User: Charged side chains and histidines sit right beside leucines and prolines at this site on a gammaproteobacterial hydrogenase expression/formation protein. How does a minibinder satisfy both kinds of chemistry?

Target sequence: MSGLSEIGVKVESEGPSEPELRGNTLPLLHEIRHALGRLVESGEPTVIDVQSLPMGPGDMDRLMGALGDGEVRAELEALGTTVIRESRYSGVWIIEHMNGSGGVASRFIEISWVPDLLQAQAEDVQKGLTELVDALASAGN

Starting binder: QSLLEFQFDTAEEAFEKAMKLADEALARDPDNENLKNYRNWAKWIYENQGGSPQGKRRLEYAPDYFAEQ

Structure prediction before any mutation:
Amino acid sequence: MSGLSEIGVKVESEGPSEPELRGNTLPLLHEIRHALGRLVESGEPTVIDVQSLPMGPGDMDRLMGALGDGEVRAELEALGTTVIRESRYSGVWIIEHMNGSGGVASRFIEISWVPDLLQAQAEDVQKGLTELVDALASAGN
Amino acid sequence: QSLLEFQFDTAEEAFEKAMKLADEALARDPDNENLKNYRNWAKWIYENQGGSPQGKRRLEYAPDYFAEQ
Repeated sequence: MSGLSEIGVKVESEGPSEPELRGNTLPLLHEIRHALGRLVESGEPTVIDVQSLPMGPGDMDRLMGALGDGEVRAELEALGTTVIRESRYSGVWIIEHMNGSGGVASRFIEISWVPDLLQAQAEDVQKGLTELVDALASAGN
Repeated sequence: QSLLEFQFDTAEEAFEKAMKLADEALARDPDNENLKNYRNWAKWIYENQGGSPQGKRRLEYAPDYFAEQ
């Protein structure tokens, strides 16, 4: 359903074109500002799938430049590389999943006290406990 | 305390208010590219994401921004 079709009285020929949406990251920075506010006031985290939003040429580089780099970086190595890094704004994290060709397959911005991916899962911690107990028993023999 | 000046029941109400405030802001500053681009962003979000809770939330940010201009 197009909301523009219901305006009705004096119709412009069409809605905004994709070229008209290029060259501006301001709405996303504004969304991040609101998300930081919610984090501070209620602890509510926010995850933004940047690929689901309209971006023109250079907008991604401009956004990443505006977010900058903070003090914390982490890498997760599994079937590929996931890079989690703090922006210059505490609580705003950039999460990049790399493809096999060295490019970025997906990118998220997480507004949170600590990124969810960095938290050990209860099941994995339980397995770790079992393994350590077993290792200590073997060493005592 | 709310960070938003406006509260809306629907994405359509948020969008309509955003367009009104954007037009008023552009009347005062017609060459402002940030205003033009945000207005276009709001139209895109409404048409493509207006039926989702996330899209409604994004639309609610737009009147907040335009009112400050």

Expert: The 69-residue binder starts by dividing the work. On its second helix, Tyr38, Trp41 and Trp44 cover a patch that includes target Pro27, Leu53 and Pro54. On its third, Arg57, Arg58, Tyr61 and Asp64 meet the target's more polar surface around Glu31, His34 and Arg38. All structures and binding outcomes here are computed predictions, not measurements. Each round makes substitutions in the parent sequence, meaning the best design so far.

User: What does N34T do?

Expert: It is predicted to diminish binding, so it is dropped. Asn34, on the binder's second helix, rests against target Leu26, whereas threonine only grazes it. The binder also shifts, and its Leu3 leaves target Gly37. Threonine branches close to the backbone and may fit this helical position less well.

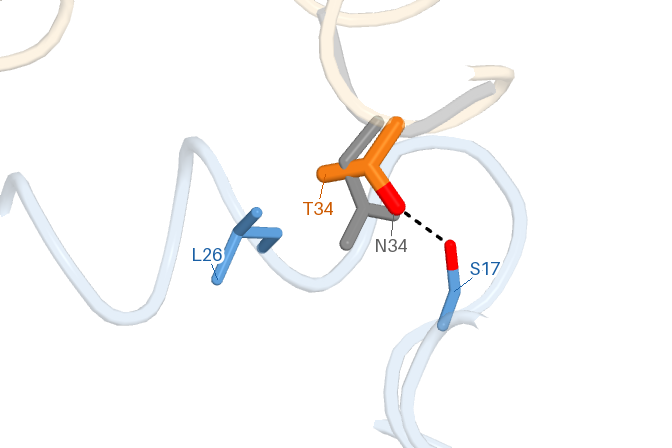
N34T near target Ser17 and Leu26, with the old binder overlaid on the new pose, the old side chain gray, the new one orange and target residues blue. The close-ups each come from a single predicted structure, whose polar contacts are dashed; a bond that most other predictions lack is treated as absent in the text.

User: And D23E+W41Y+W44F?

Expert: This is also predicted to diminish binding. Binder Tyr41 keeps tryptophan's contacts with target Pro27 and Pro54 and adds Asn24, but loses Leu53. Binder Phe44 still meets target Leu21 and Pro54, while binder position 23 makes no lasting contact. The smaller rings may cover the nonpolar patch less fully, though contacts elsewhere change too.

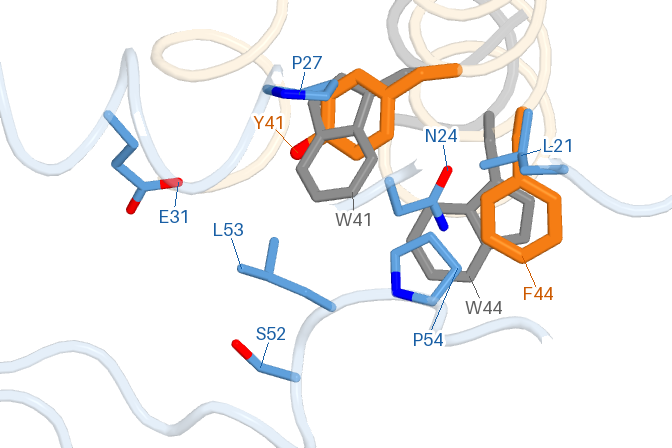
W41Y+W44F among target residues including Pro27, Leu53 and Pro54.

User: What about P53E?

Expert: P53E is predicted to boost binding and enters the parent sequence. Neither residue at this third-helix position steadily touches the target, but the pose shifts and binder Asn37 now meets target Gly23. Replacing rigid proline may let the helix settle differently; direct contacts do not explain the gain.

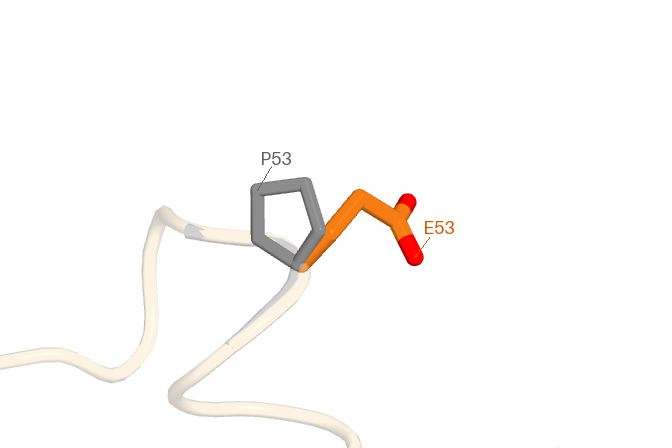
P53E, with the old binder overlaid on the new pose and no target residue close enough to draw.

User: How does S2K+N37Q+W44F fare?

Expert: It is predicted to diminish binding sharply, leaving no reliable pose from which to read new contacts. In the parent sequence, Ser2 brushes target His34, Asn37 meets target Gly23, and Trp44 lies against target Pro54. A longer amide or a smaller ring could disturb that fit.

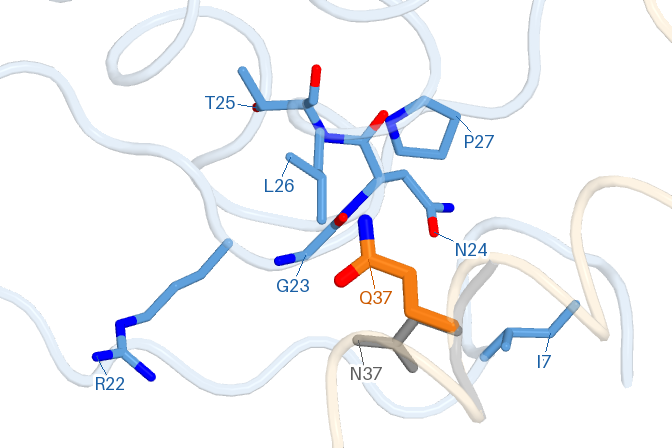
N37Q overlaid on the parent pose, near target Gly23 and Asn24.

User: What happens with E33K+W44T+R58K?

Expert: Predicted binding is greatly diminished, and the binder's placement becomes uncertain. Its Glu33 has no stable contact to lose, but threonine removes the broad ring over target Pro54. Binder Arg58 forms a salt bridge with target Glu31 and touches Leu53. Lysine keeps the charge but lacks arginine's flat, multiply hydrogen-bonding tip, which may matter.

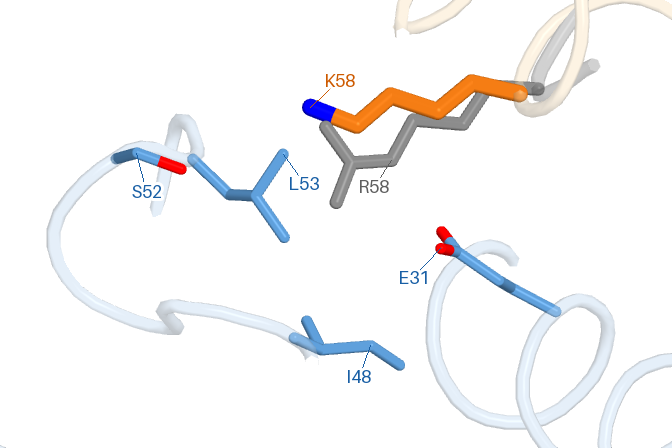
R58K on the parent pose, beside target Glu31 and Leu53.

User: And S2Q+L4A+I45L?

Expert: These are predicted to diminish binding severely, with no dependable pose. Alanine shortens binder Leu4, a loop residue resting on target His34. Binder Ser2 and Ile45 only skim target His34 and Leu53, respectively. Such modest contacts do not readily explain so large a loss.

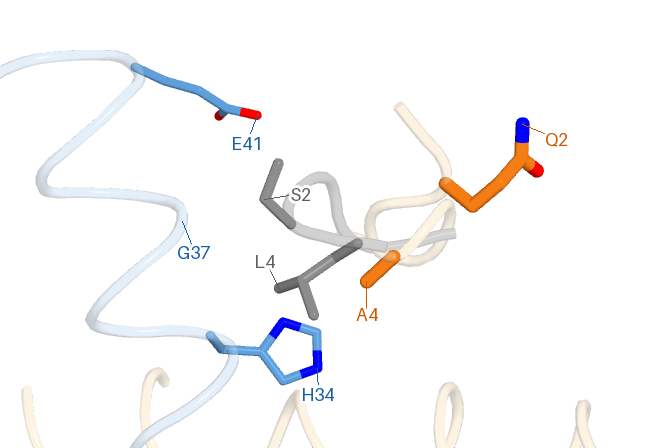
S2Q+L4A on the parent pose, near target His34, Gly37 and Glu41.

User: What comes of S2G+N37D+Y38Q?

Expert: Binding is predicted to diminish steeply, and no clear complex emerges. Binder Tyr38 lies against target Pro27 and His30, rings that suit an aromatic partner. Glutamine gives up that flat face, while aspartate puts a charge beside target Gly23. Either could hurt, as could a glycine loosening the binder's loop.

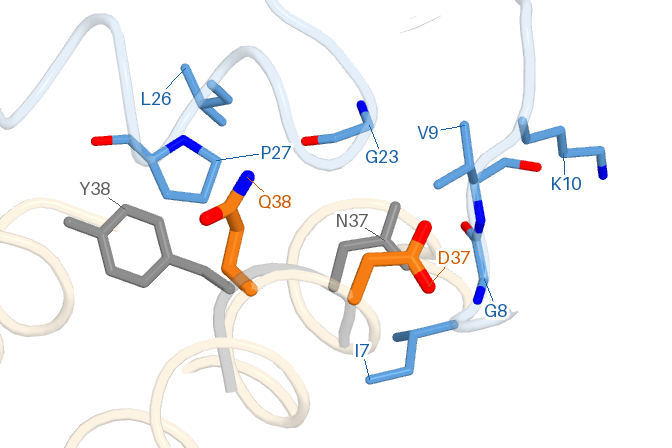
Y38Q+N37D on the parent pose, near target Gly23, Leu26 and Pro27.

User: How about Q1N+L4I+E68Y?

Expert: The prediction is strongly diminished binding, without a trustworthy pose. Glu68, on the binder's third helix, pairs with target Arg33, a salt bridge that neutral tyrosine cannot make. Isoleucine also reshapes the binder side chain facing target His34. Both are plausible causes, whereas binder Gln1 has no steady partner.

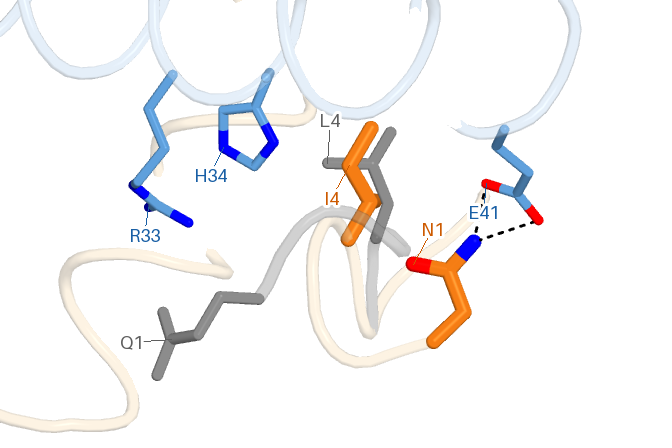
L4I+Q1N with target Arg33, His34 and Glu41.

User: What does F8L+K17M+N37I give?

Expert: It is predicted to diminish binding, so the parent sequence still carries only P53E. Binder Ile37 meets target Gly23 as asparagine does, and binder positions 8 and 17 stay off the interface. Farther away, binder Asp64 loses its salt bridge to target Arg33 and its hydrogen bond to His34. That suggests an indirect effect, which cannot be pinned on one substitution.

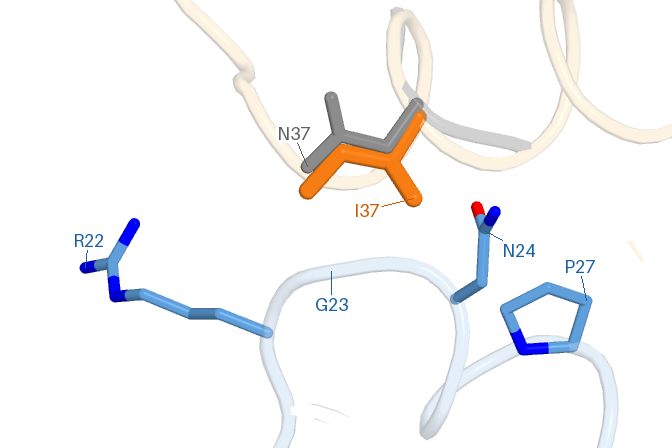
N37I near target Gly23 and Asn24, with the old binder overlaid on the new pose.

User: And W41V+Q54L+R57Y?

Expert: This round is predicted to diminish binding heavily, leaving the pose unresolved. Binder Trp41 spans target Asn24, Pro27, Leu28, Leu53 and Pro54, a surface valine is probably too small to cover. Replacing binder Arg57 removes a like charge near target Arg38, but also the salt bridge to target Glu44. Binder Gln54 only brushes target Val47.

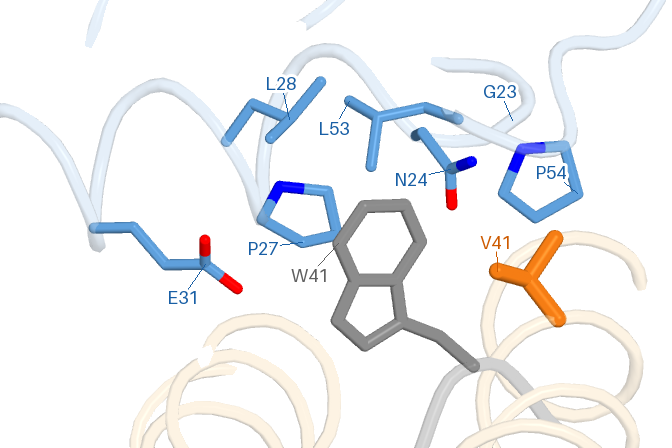
W41V among target residues including Pro27, Leu28, Leu53 and Pro54.

User: What about K36L+N37V+P63A?

Expert: Together they are predicted to boost binding, and all three join the parent sequence. Binder Val37 keeps the contact with target Gly23, and neighboring Tyr38 gains one with target Leu26. Binder positions 36 and 63 have no regular target contact before or after. A nonpolar residue may sit better against glycine, and replacing proline may steady the third helix, but the credit cannot be divided.

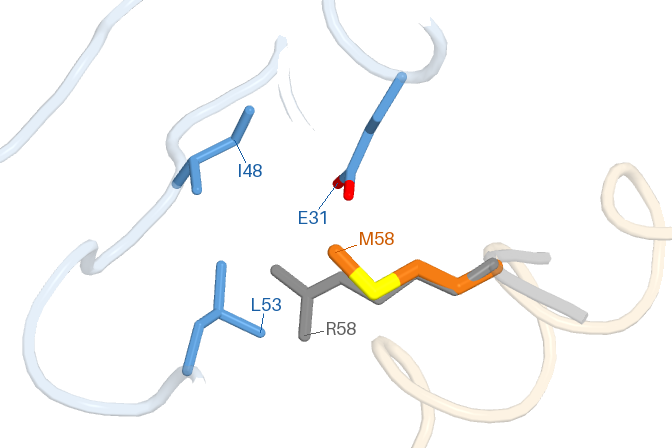
N37V+K36L near target residues including Gly23 and Asn24.

User: How does V37K+Y61R+Y65E compare?

Expert: Modelled binding is drastically diminished, with no convincing placement. Binder Tyr61 lies against target Glu31 and His34 and hydrogen-bonds to Arg38, which an arginine could repel. Binder Tyr65 covers target Leu26 and His30, and binder Val37 meets target Gly23. Putting charges at all three packing positions probably makes them costlier to bury.

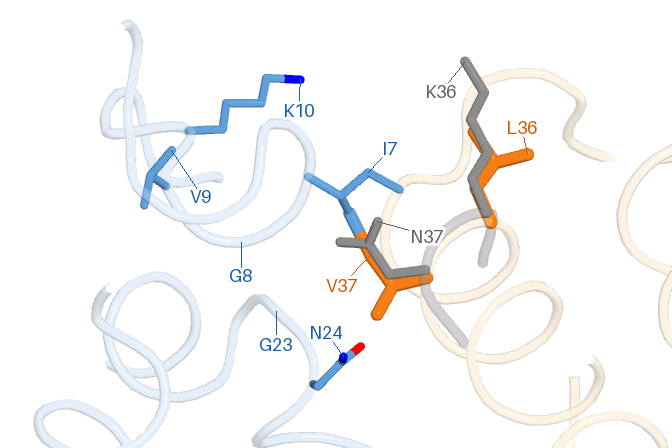
N37V+K36L near target residues including Gly23 and Asn24.



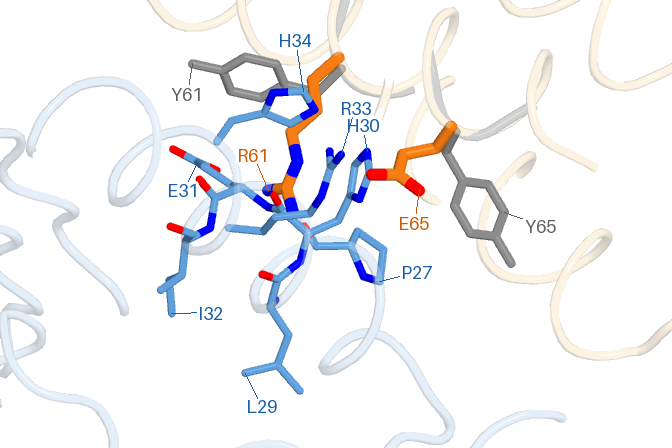
Y61R+Y65E on the parent pose, near target His30, Glu31 and His34.

User: What follows from S2Y+Q49T+R58L?

Expert: The set is predicted to diminish binding greatly, and the pose is uncertain. Leucine cannot reproduce the salt bridge from binder Arg58 to target Glu31. Threonine may be too short for the hydrogen bond from binder Gln49 to the backbone of target Ser52. Binder Ser2 bonds to target Glu41 through backbone, so tyrosine's effect is harder to judge.

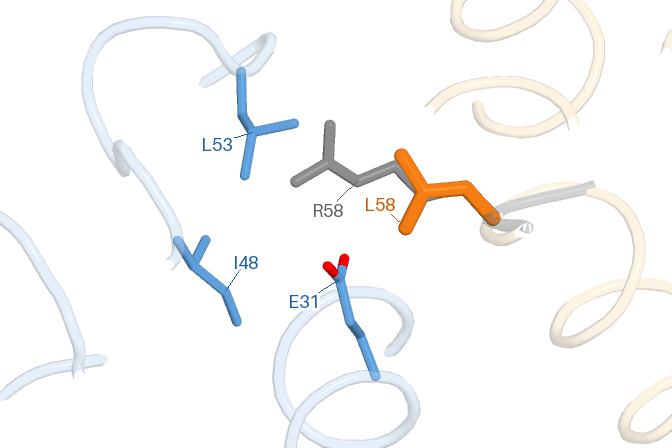
R58L on the parent pose, beside target Glu31, Ile48 and Leu53.

User: And N40R+Y65K+E68R?

Expert: Expected binding diminishes sharply, with no well-defined complex. Binder Asn40 has no persistent contact, but lysine removes the ring over target Leu26 and His30. E68R turns the partner of target Arg33 into a like charge, plausibly exchanging attraction for repulsion.

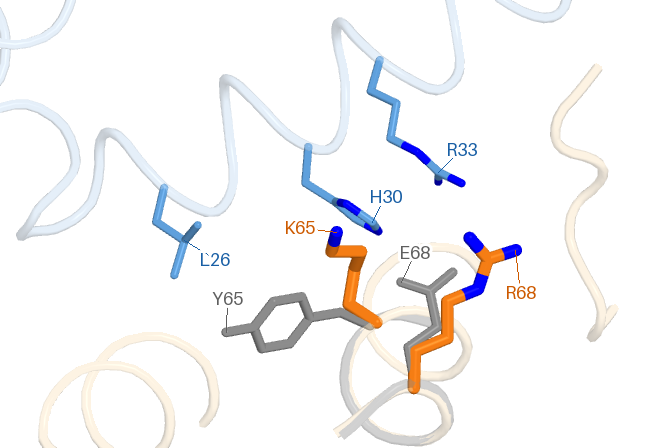
Y65K+E68R on the parent pose, near target Leu26, His30 and Arg33.

User: What does Q1F+W44Y+R58N do?

Expert: It is predicted to diminish binding by a wide margin, with no credible pose. Binder Gln1 only skims the target, while tyrosine shrinks the ring over target Pro54. Asparagine lacks the charge and reach that binder Arg58 brings to target Glu31 and Leu53. Lysine, leucine and asparagine here each accompany a large loss, though never as the only substitution.

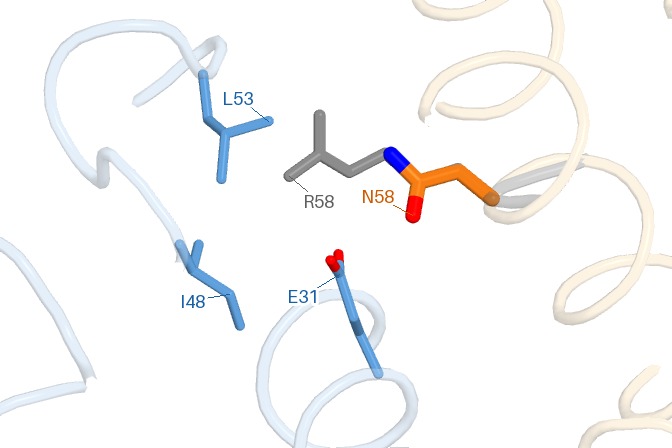
R58N on the parent pose, beside target Glu31, Ile48 and Leu53.

User: How about Q1M+N34S+V37I?

Expert: This combination is predicted to boost binding and becomes the parent sequence. Binder Ile37 stays against target Gly23, perhaps offering more nonpolar surface. Yet binder Met1 makes no lasting contact, Ser34 only grazes target Leu26, and binder Tyr61 loses a backbone hydrogen bond to target His30, so the contacts do not explain the gain. Ile37 also appears in a losing round, suggesting that its companions matter.

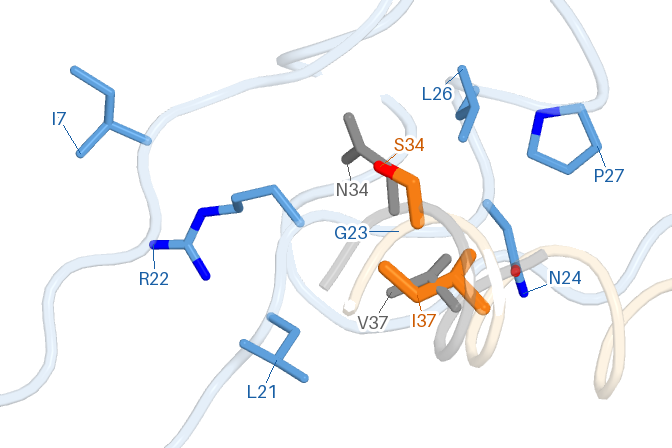
V37I+N34S near target residues including Gly23 and Leu26.

User: And E33R+R57K+D64V?

Expert: These are predicted to diminish binding severely, with no reliable pose, and are discarded. Binder Glu33 has no steady partner. Lysine may reproduce binder Arg57's salt bridge to target Glu44 poorly, and valine may fit the helix less well than binder Asp64, which rests on target His34.

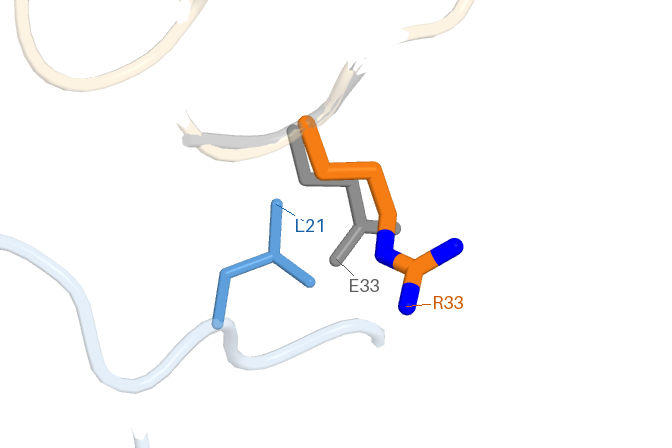
E33R on the parent pose, near target Leu21.

User: Which design is best overall?

Expert: It carries Q1M+N34S+K36L+N37I+P53E+P63A, and is predicted to bind far better than the start, with a confidently modelled interface.

Final sequence: MSLLEFQFDTAEEAFEKAMKLADEALARDPDNESLLIYRNWAKWIYENQGGSEQGKRRLEYAADYFAEQ

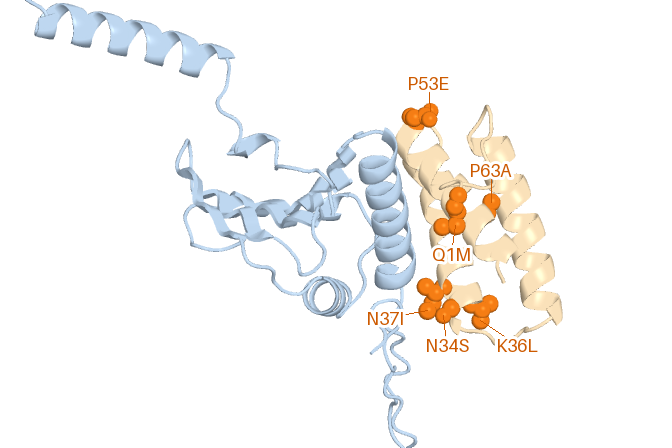
The final complex, with the target pale blue, the binder pale orange and side chains that differ from the start as orange spheres.

User: One round is missing above: R58M+Y65L+E68W, made from the P53E parent sequence just before K36L+N37V+P63A. How does it fare, and what does this target want?

Expert: It is predicted to diminish binding sharply, with no clear pose, plausibly through losing the salt bridges to target Glu31 and Arg33 and the ring over Leu26 and His30.

The predictions favor broad aromatics at binder positions 38, 41 and 44 over the target's leucines and prolines, and binder Tyr61 and Tyr65 along its histidines. They favor binder Arg58 and Arg57 opposite target Glu31 and Glu44, and accept valine or isoleucine against target Gly23. They disfavor shrinking those rings, charging the packing positions or removing salt-bridge partners, including binder Glu68, although most of this is inferred from combined substitutions.